# Nanobody variants against a Clostridium DUF1659 domain-containing protein

Target, a DUF1659 domain-containing protein from Clostridium: MAVTSNINKRQLSLNYATLNSKGKQINKSINFKNIDTAASLDNIYYIGNEISKLLSVTISNIATVDNSTITA

Starting nanobody, numbered sequentially along the chain: QVQLQESGGGLVQAGGSLRLSCAASGSISSFNFMGWYRQAPGKEREFVAAIINGTELLYRDSVKGRFTISRDNAKNTVYLQMNSLKPEDTAVYYCAALKFLSRGLAVYWGQGTQVTVSS

Predicted starting complex, target first:
């Protein structure tokens, strides 16, 4: 009997750095919920870059936030 | 297929206000992004404002404090309230919506509405 894990929920996170009113660097995220869990990482990365162009945001990284179900 | 239709453009004097509307022909709850872009003659289309996931608002720096984006879910409509208009705001304003697909994304554009700000 093997314990397995399955992703059941995924978000796309566009992370970027900006300056606050005092000129200090702060980190921000733009999060997009309900990403198809069957989508490939290549497609997710492409989507993240296309959104960054659309919003004129220079991103630090593109990430996923996943919920996983663990079963035996 | 989703169709987007803008309205509310026109001619206005500097310092005036206009409210743009973007009506969608289908449910807007499936969109990951809805927003406004503009294009002045001889220039590239530029981002103005957006609603992300129906709740998070983003604005171009030059319009912060003057423009307000909002959404009416019952009417499947997104609005852009434009106050303190300047001649440099003169452009065709386009509504845009974005939906994630399993293998990519779909971006939908309206036909545009002209906004002209006279000095």
């Amino acid at each position: 009997m093997a314990v397995t894990s399955n992703i059941n929920k995924r978000q796309l996170s566009l992370n970027y750095a900006t300056l606050n009113s005092k000129g200090k660097q702060i980190n921000k995220s733009i999060n997009f919920k309900n990403i198809d869990t069957a989508a490939s990482l290549d497609n997710i990365y492409y989507i993240g870059n296309e959104i960054s162009k659309l919003l004129s945001v220079t991103i630090s990284n593109i990430a996923t936030v996943d919920n996983s179900t663990i079963t035996a | 297929q989703v169709q987007l239709q803008e309205s509310g453009g026109g001619l206005v004097q500097a310092g005036g206000s206009l409210r743009l509307s973007c009506a969608a022909s289908g449910s807007i709850s499936s969109f990951n992004f809805m927003g406004w872009y503009r294009q002045a003659p001889g220039k590239e289309r530029e981002f103005v404002a957006a609603i992300i996931n129906g709740t998070e608002l983003l604005y171009r720096d030059s319009v912060k404090g003057r423009f307000t984006i909002s959404r009416d879910n019952a009417k499947n409509t997104v609005y852009l309230q434009m106050n303190s208009l300047k001649p440099e705001d003169t452009a065709v304003y386009y509504c845009a919506a974005l939906k994630f697909l399993s293998r990519g994304l779909a971006v939908y554009w309206g036909q545009g509405t002209q906004v002209t700000v006279s000095s």

All structures and binding effects here are computed predictions, not experimental measurements.

## N32->Y + I52->L + F100->W

In the binder, N32 (CDR1) grazes target F32 and K33, I52 (CDR2) rests on target I30 and F32, and F100 (CDR3) sits against target L12, F32, I35, I47 and I51. Together, these mutations weaken predicted affinity relative to the starting design. The variant has no reliable pose, so contacts cannot explain the loss.

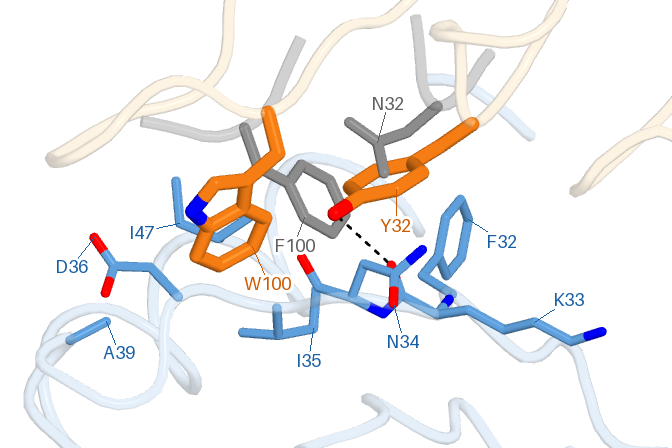
F100->W and N32->Y, with old side chains in gray, new ones in orange and target residues, including F32, I35 and I47, in blue. Dashes in these pictures mark polar contacts in a single prediction; some don't hold up in repeat predictions, and the text doesn't count them.

## A50->L + N53->M + G104->A

In CDR2, A50 makes no lasting target contact, while N53 hydrogen-bonds to the target's N31 backbone and touches its F32. G104 in CDR3 brushes target I47. This variant is expected to bind less tightly than the starting design. Its placement is uncertain, leaving the cause open.

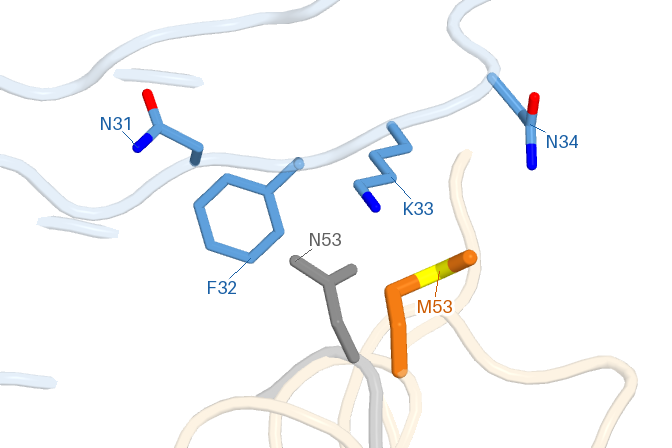
N53->M beside target N31, F32, K33 and N34.

## S102->N

S102 in CDR3 lightly touches target D36, A39 and N43. If it becomes asparagine, predicted binding stays about flat, and the starting design is kept. The modelled hydrogen bond to target N43 comes from the backbone of binder N102, so it probably does not require this side chain.

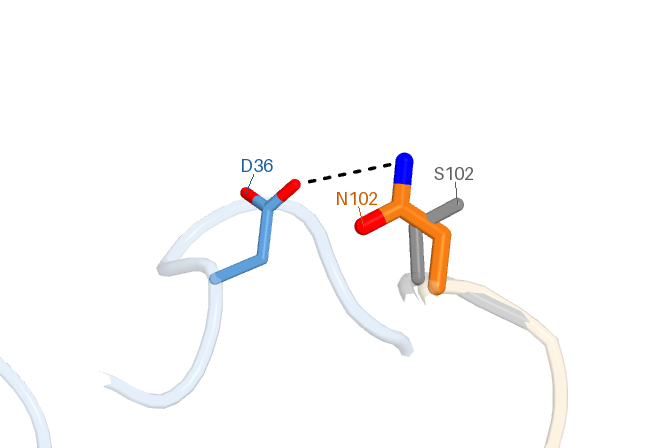
S102->N beside target D36.

## N32->V + N53->V + R103->S

Binder N32 and N53 both lie by target F32, with N53 bonded to the target's N31 backbone, and R103 in CDR3 skims target N43. The combination lowers predicted affinity and is dropped. No dependable pose emerges to show which mutation matters.

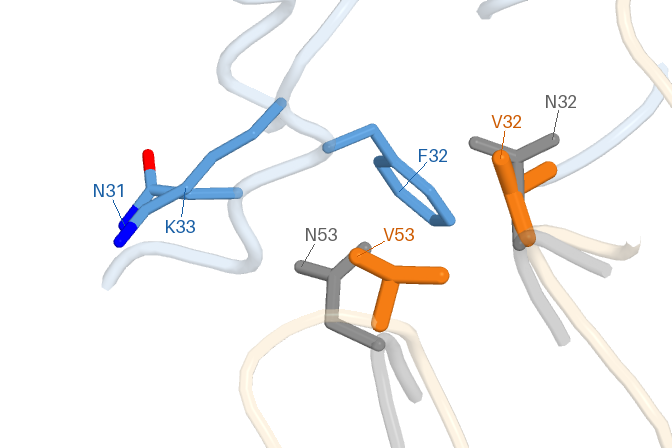
N53->V and N32->V near target N31, F32 and K33.

## N32->M + G104->L

Binder N32 has only faint contact with target F32 and K33, as does binder G104 with target I47. The variant is expected to bind about as well as the starting design, which remains the best design so far. Binder M32 settles on target F32, while L104 finds no stable partner. Binder L98 and L105 pick up target L54 and I51 respectively, but binder F100 loses target L12 and F32, so gains and losses may cancel.

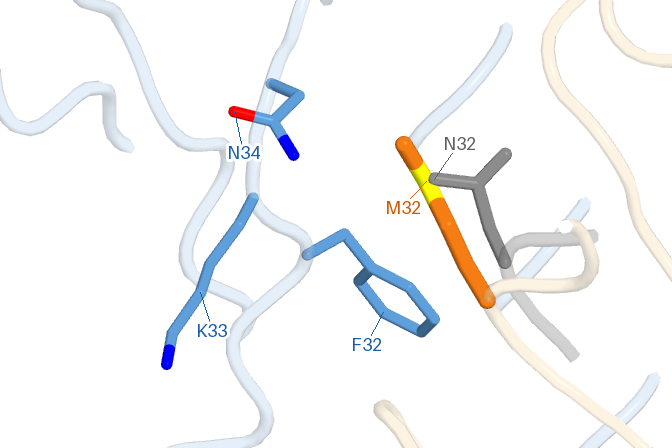
N32->M near target F32, K33 and N34.

## F33->I

F33 in CDR1 leans on L55 in a target helix. With isoleucine here, predicted binding goes up, making this the best design so far. Binder I33 reaches both target F32 and L55, and binder L98 gains target L54, although binder L105 leaves target I47 and E50. A compact, branched side chain seems to fit this hydrophobic surface better than an aromatic ring.

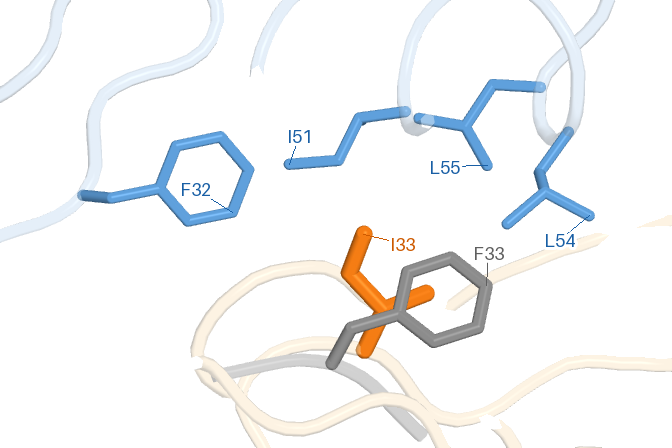
F33->I among target F32, I51, L54 and L55.

## R103->A

Binder R103 only just reaches target N43. The mutation leaves predicted affinity essentially as is and is not kept. Alanine makes the same marginal contact, suggesting that the long, charged side chain adds little.

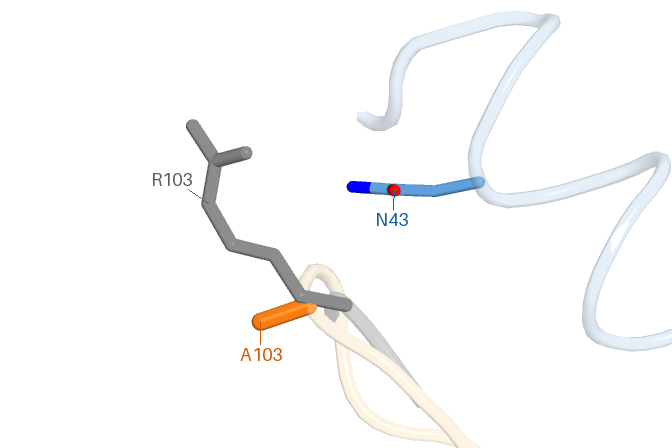
R103->A beside target N43.

## N32->V + I33->L + N53->W

Binder N32 now rests on target F32, binder I33 bridges target F32 and L55, and binder N53 bonds to the target's N31 backbone. This variant is predicted to bind far less tightly than the best design so far. The nanobody shifts: its V32 stays on target F32, its L33 merely grazes target L54 and L55, and its W53 trades the hydrogen bond for target F32 and I35. Binder F100 also loses target L12. Looser packing and the missing bond could both contribute.

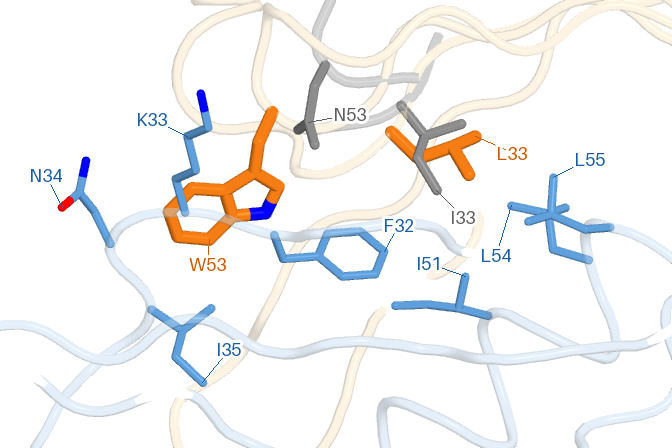
N53->W and I33->L with target F32, I35, L54 and L55.

## N53->Y + F100->I

Binder N53 bonds to the target's N31 backbone, and binder F100 meets target L12, F32, I35, I47 and I51. If both are mutated, predicted binding rises sharply, and the pair is carried forward. Binder I100 retains those partners except L12, while Y53 loses the bond and only brushes target K33 and N34. The binder's S102 backbone now bonds to target N43, and its L105 regains target E50. The smaller isoleucine may let CDR3 seat better, though neither mutation is tested alone.

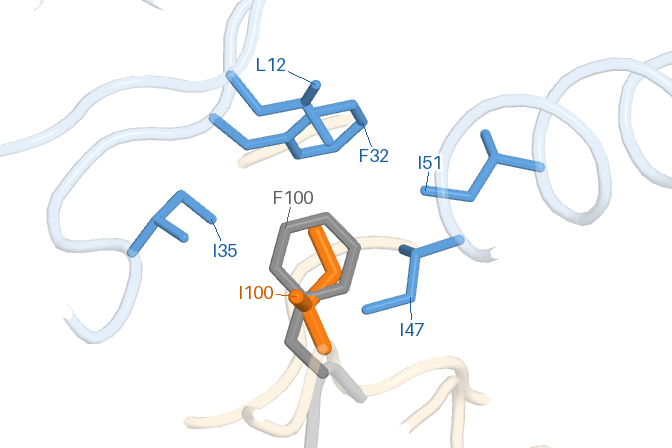
F100->I among target L12, F32, I35, I47 and I51.

## E56->V + S102->Q

E56 in CDR2 skims target S29 and I30. Binder S102 lies against target loop residues D36 and A39 and bonds to target N43. These mutations leave computed affinity about the same and are not kept. Binder V56 has no consistent partner. Binder Q102 adds packing and a hydrogen bond at target A38 but loses the N43 bond, perhaps an even trade.

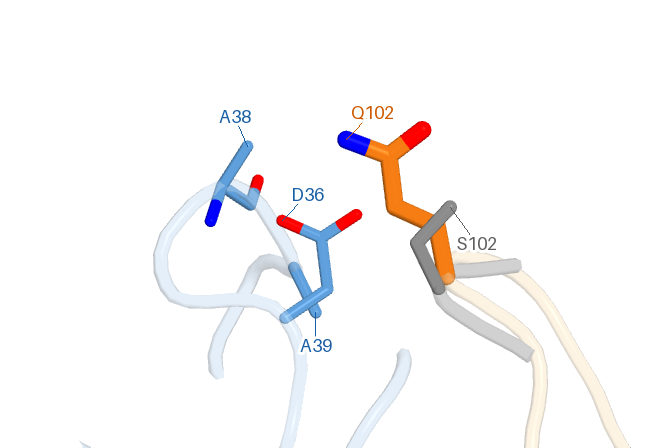
S102->Q beside target D36, A38 and A39.

## Y53->N + L58->K + R103->N

Binder Y53 grazes target K33 and N34, L58 in CDR2 rests on target L55, and binder R103 brushes target N43. The variant is expected to bind more tightly than the best design so far and takes its place. Binder N53 recovers the bond to the target's N31 backbone and contact with its F32. Binder K58 lies against target V57, while N103 remains peripheral. Asparagine's amide suits an exposed strand backbone and plausibly helps, but the mutations' effects are not separated.

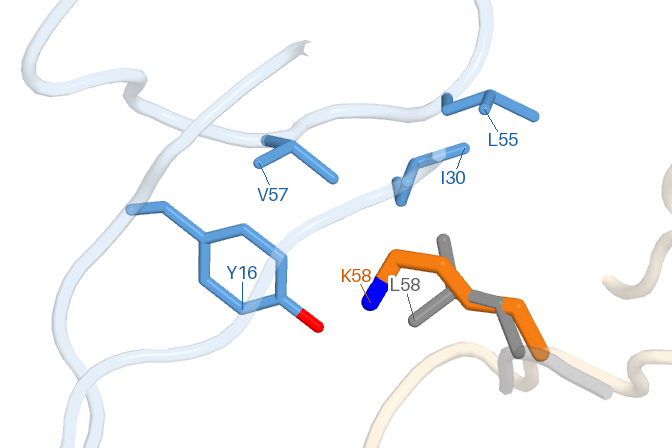
L58->K near target Y16, I30, L55 and V57.

## N32->Y + I52->M + N53->Q

All three binder residues touch target F32. I52 also meets target I30 and L55, and N53 bonds to target N31. With these mutations applied, predicted binding goes down, so they are dropped. Binder Y32 gains target I35 and bonds to the target backbone at K33 and N34. Binder Q53 bonds to target K33 instead of N31, and both it and M52 leave target F32. The added hydrogen bonds apparently do not make up for what is lost.

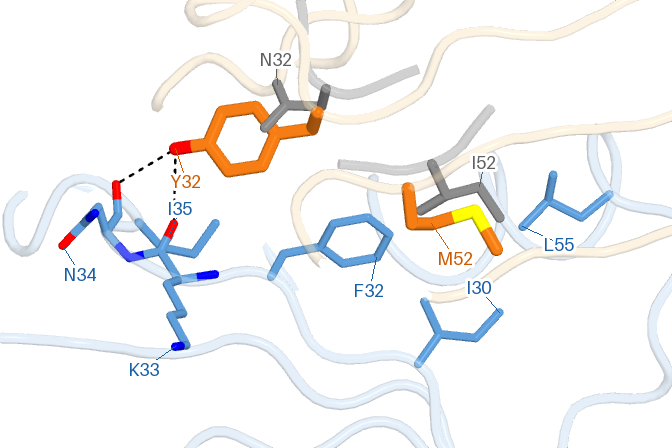
I52->M and N32->Y with target I30, F32, K33, N34, I35 and L55.

## I33->V + L105->F

Binder I33 spans target F32 and L55, and L105 in CDR3 lies on target helix residues E50 and I51. The pair greatly weakens predicted affinity and is discarded. Binder V33 no longer reaches target L55, and binder F105 covers target Y46, I47 and E50. Binder S102 loses target A39 and bonds to target D36 instead of N43. Valine may be too short, the ring may displace CDR3, or both.

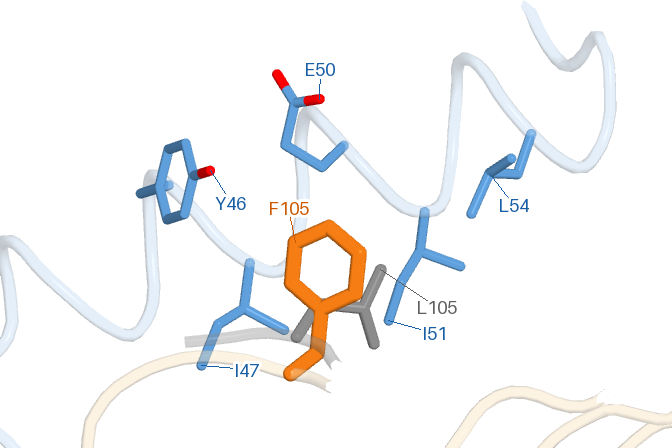
L105->F along target Y46, I47, E50, I51 and L54.

## N32->L

Binder N32 sits against target F32. The leucine variant is predicted to bind far less tightly than the best design so far, so asparagine stays. Leucine touches the same target residue, and the contacts do not account for this large drop.

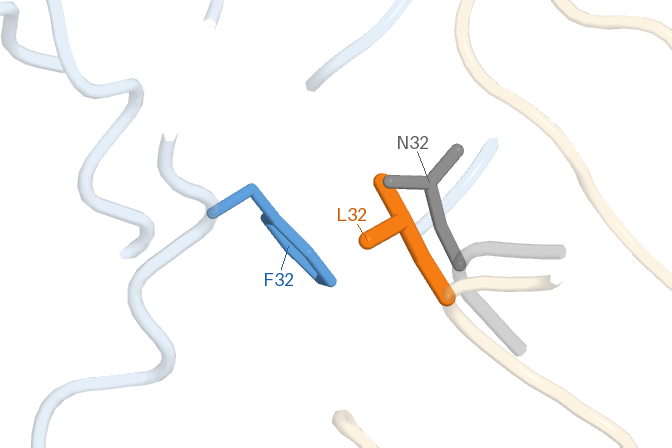
N32->L beside target F32.

## L98->I

L98 in CDR3 contacts target L54. If it becomes isoleucine, modelled binding stays roughly level, and leucine is retained. The contact persists, suggesting that either aliphatic shape serves here.

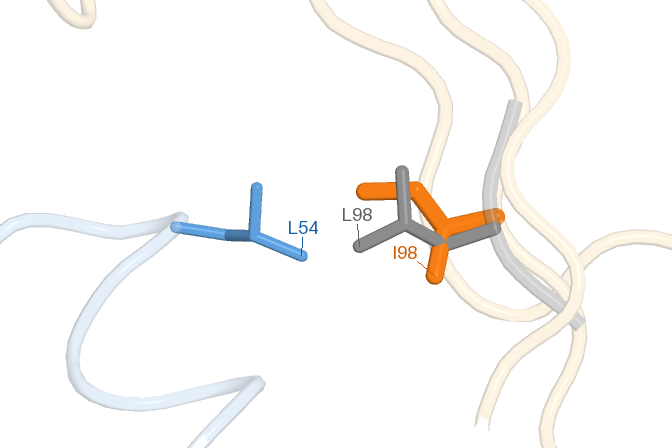
L98->I beside target L54.

## G104->M

Binder G104 makes glancing contact with target I47. The mutation leaves predicted affinity much as it is and is not adopted. Methionine also just skims I47, so its bulk seems largely unused. Binder L105 gains target I47, while binder S102 loses its bond to target N43.

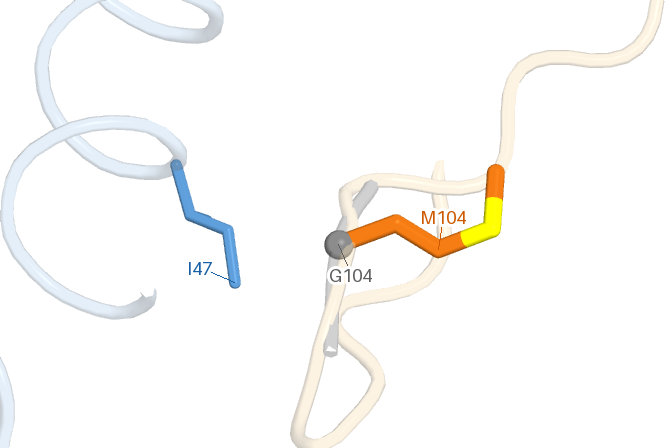
G104->M beside target I47.

## N53->L + L105->I

Binder N53 bonds to the target's N31 backbone and touches its F32, while binder L105 rests on target E50 and I51. This variant is expected to bind less tightly than the best design so far and is set aside. Binder L53, with no polar side chain, only grazes target N31. Binder I105 exchanges target I51 for I47, and binder L98 loses target L54. Either the lost bond or the altered helix packing could be responsible.

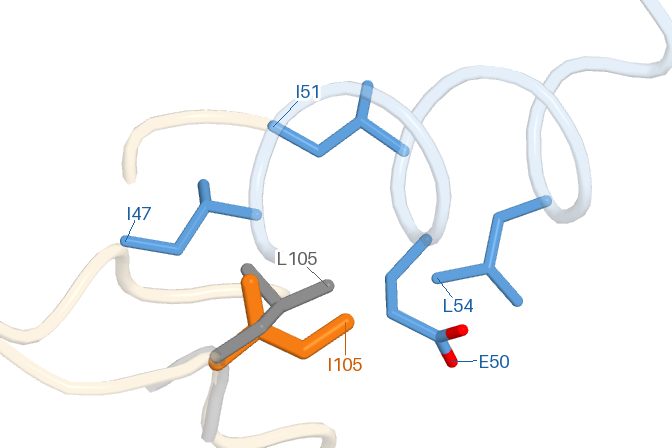
L105->I near target I47, E50, I51 and L54.

## F33->I + L58->K + F100->I + R103->N

The overall best design carries these mutations and is predicted to bind far more tightly than the starting nanobody.

Its sequence: QVQLQESGGGLVQAGGSLRLSCAASGSISSFNIMGWYRQAPGKEREFVAAIINGTELKYRDSVKGRFTISRDNAKNTVYLQMNSLKPEDTAVYYCAALKILSNGLAVYWGQGTQVTVSS

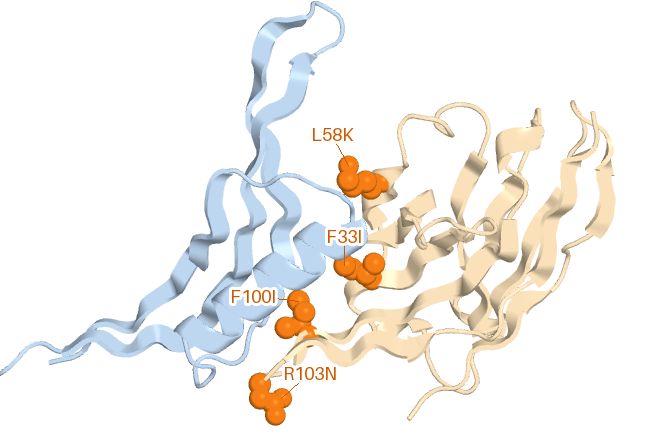
The whole final complex, with the target in pale blue, the binder in pale orange and side chains that differ from the start as orange spheres.

## What this target wants from a binder

The predictions favor medium-sized aliphatic side chains against the hydrophobic surface formed by target F32, I35, I47, I51, L54 and L55. Binder I33, I52 and I100 cover much of it, with L98 (or isoleucine) and L105 along the target helix. In the binder framework, Y37 packs against target L54 and bonds to its backbone, and F47 meets target L55. Neither aromatic is varied.

Around this core, the favored design uses small polar residues: binder N53 bonds to the target's N31 backbone, the binder's S102 backbone bonds to target N43, and binder N32 rests on target F32. Binder K58 reaches target V57, though its own contribution is unknown. Binder positions 102 to 104 tolerate the single mutations tried, without predicted gain.

The clearest change to avoid is leucine at binder position 32. The predictions also prefer isoleucine to phenylalanine at 33. Less certainly, because they come in combinations, they disfavor leucine or valine at 33, aromatics at 100, and replacing I52, L105 or, in most cases, N53.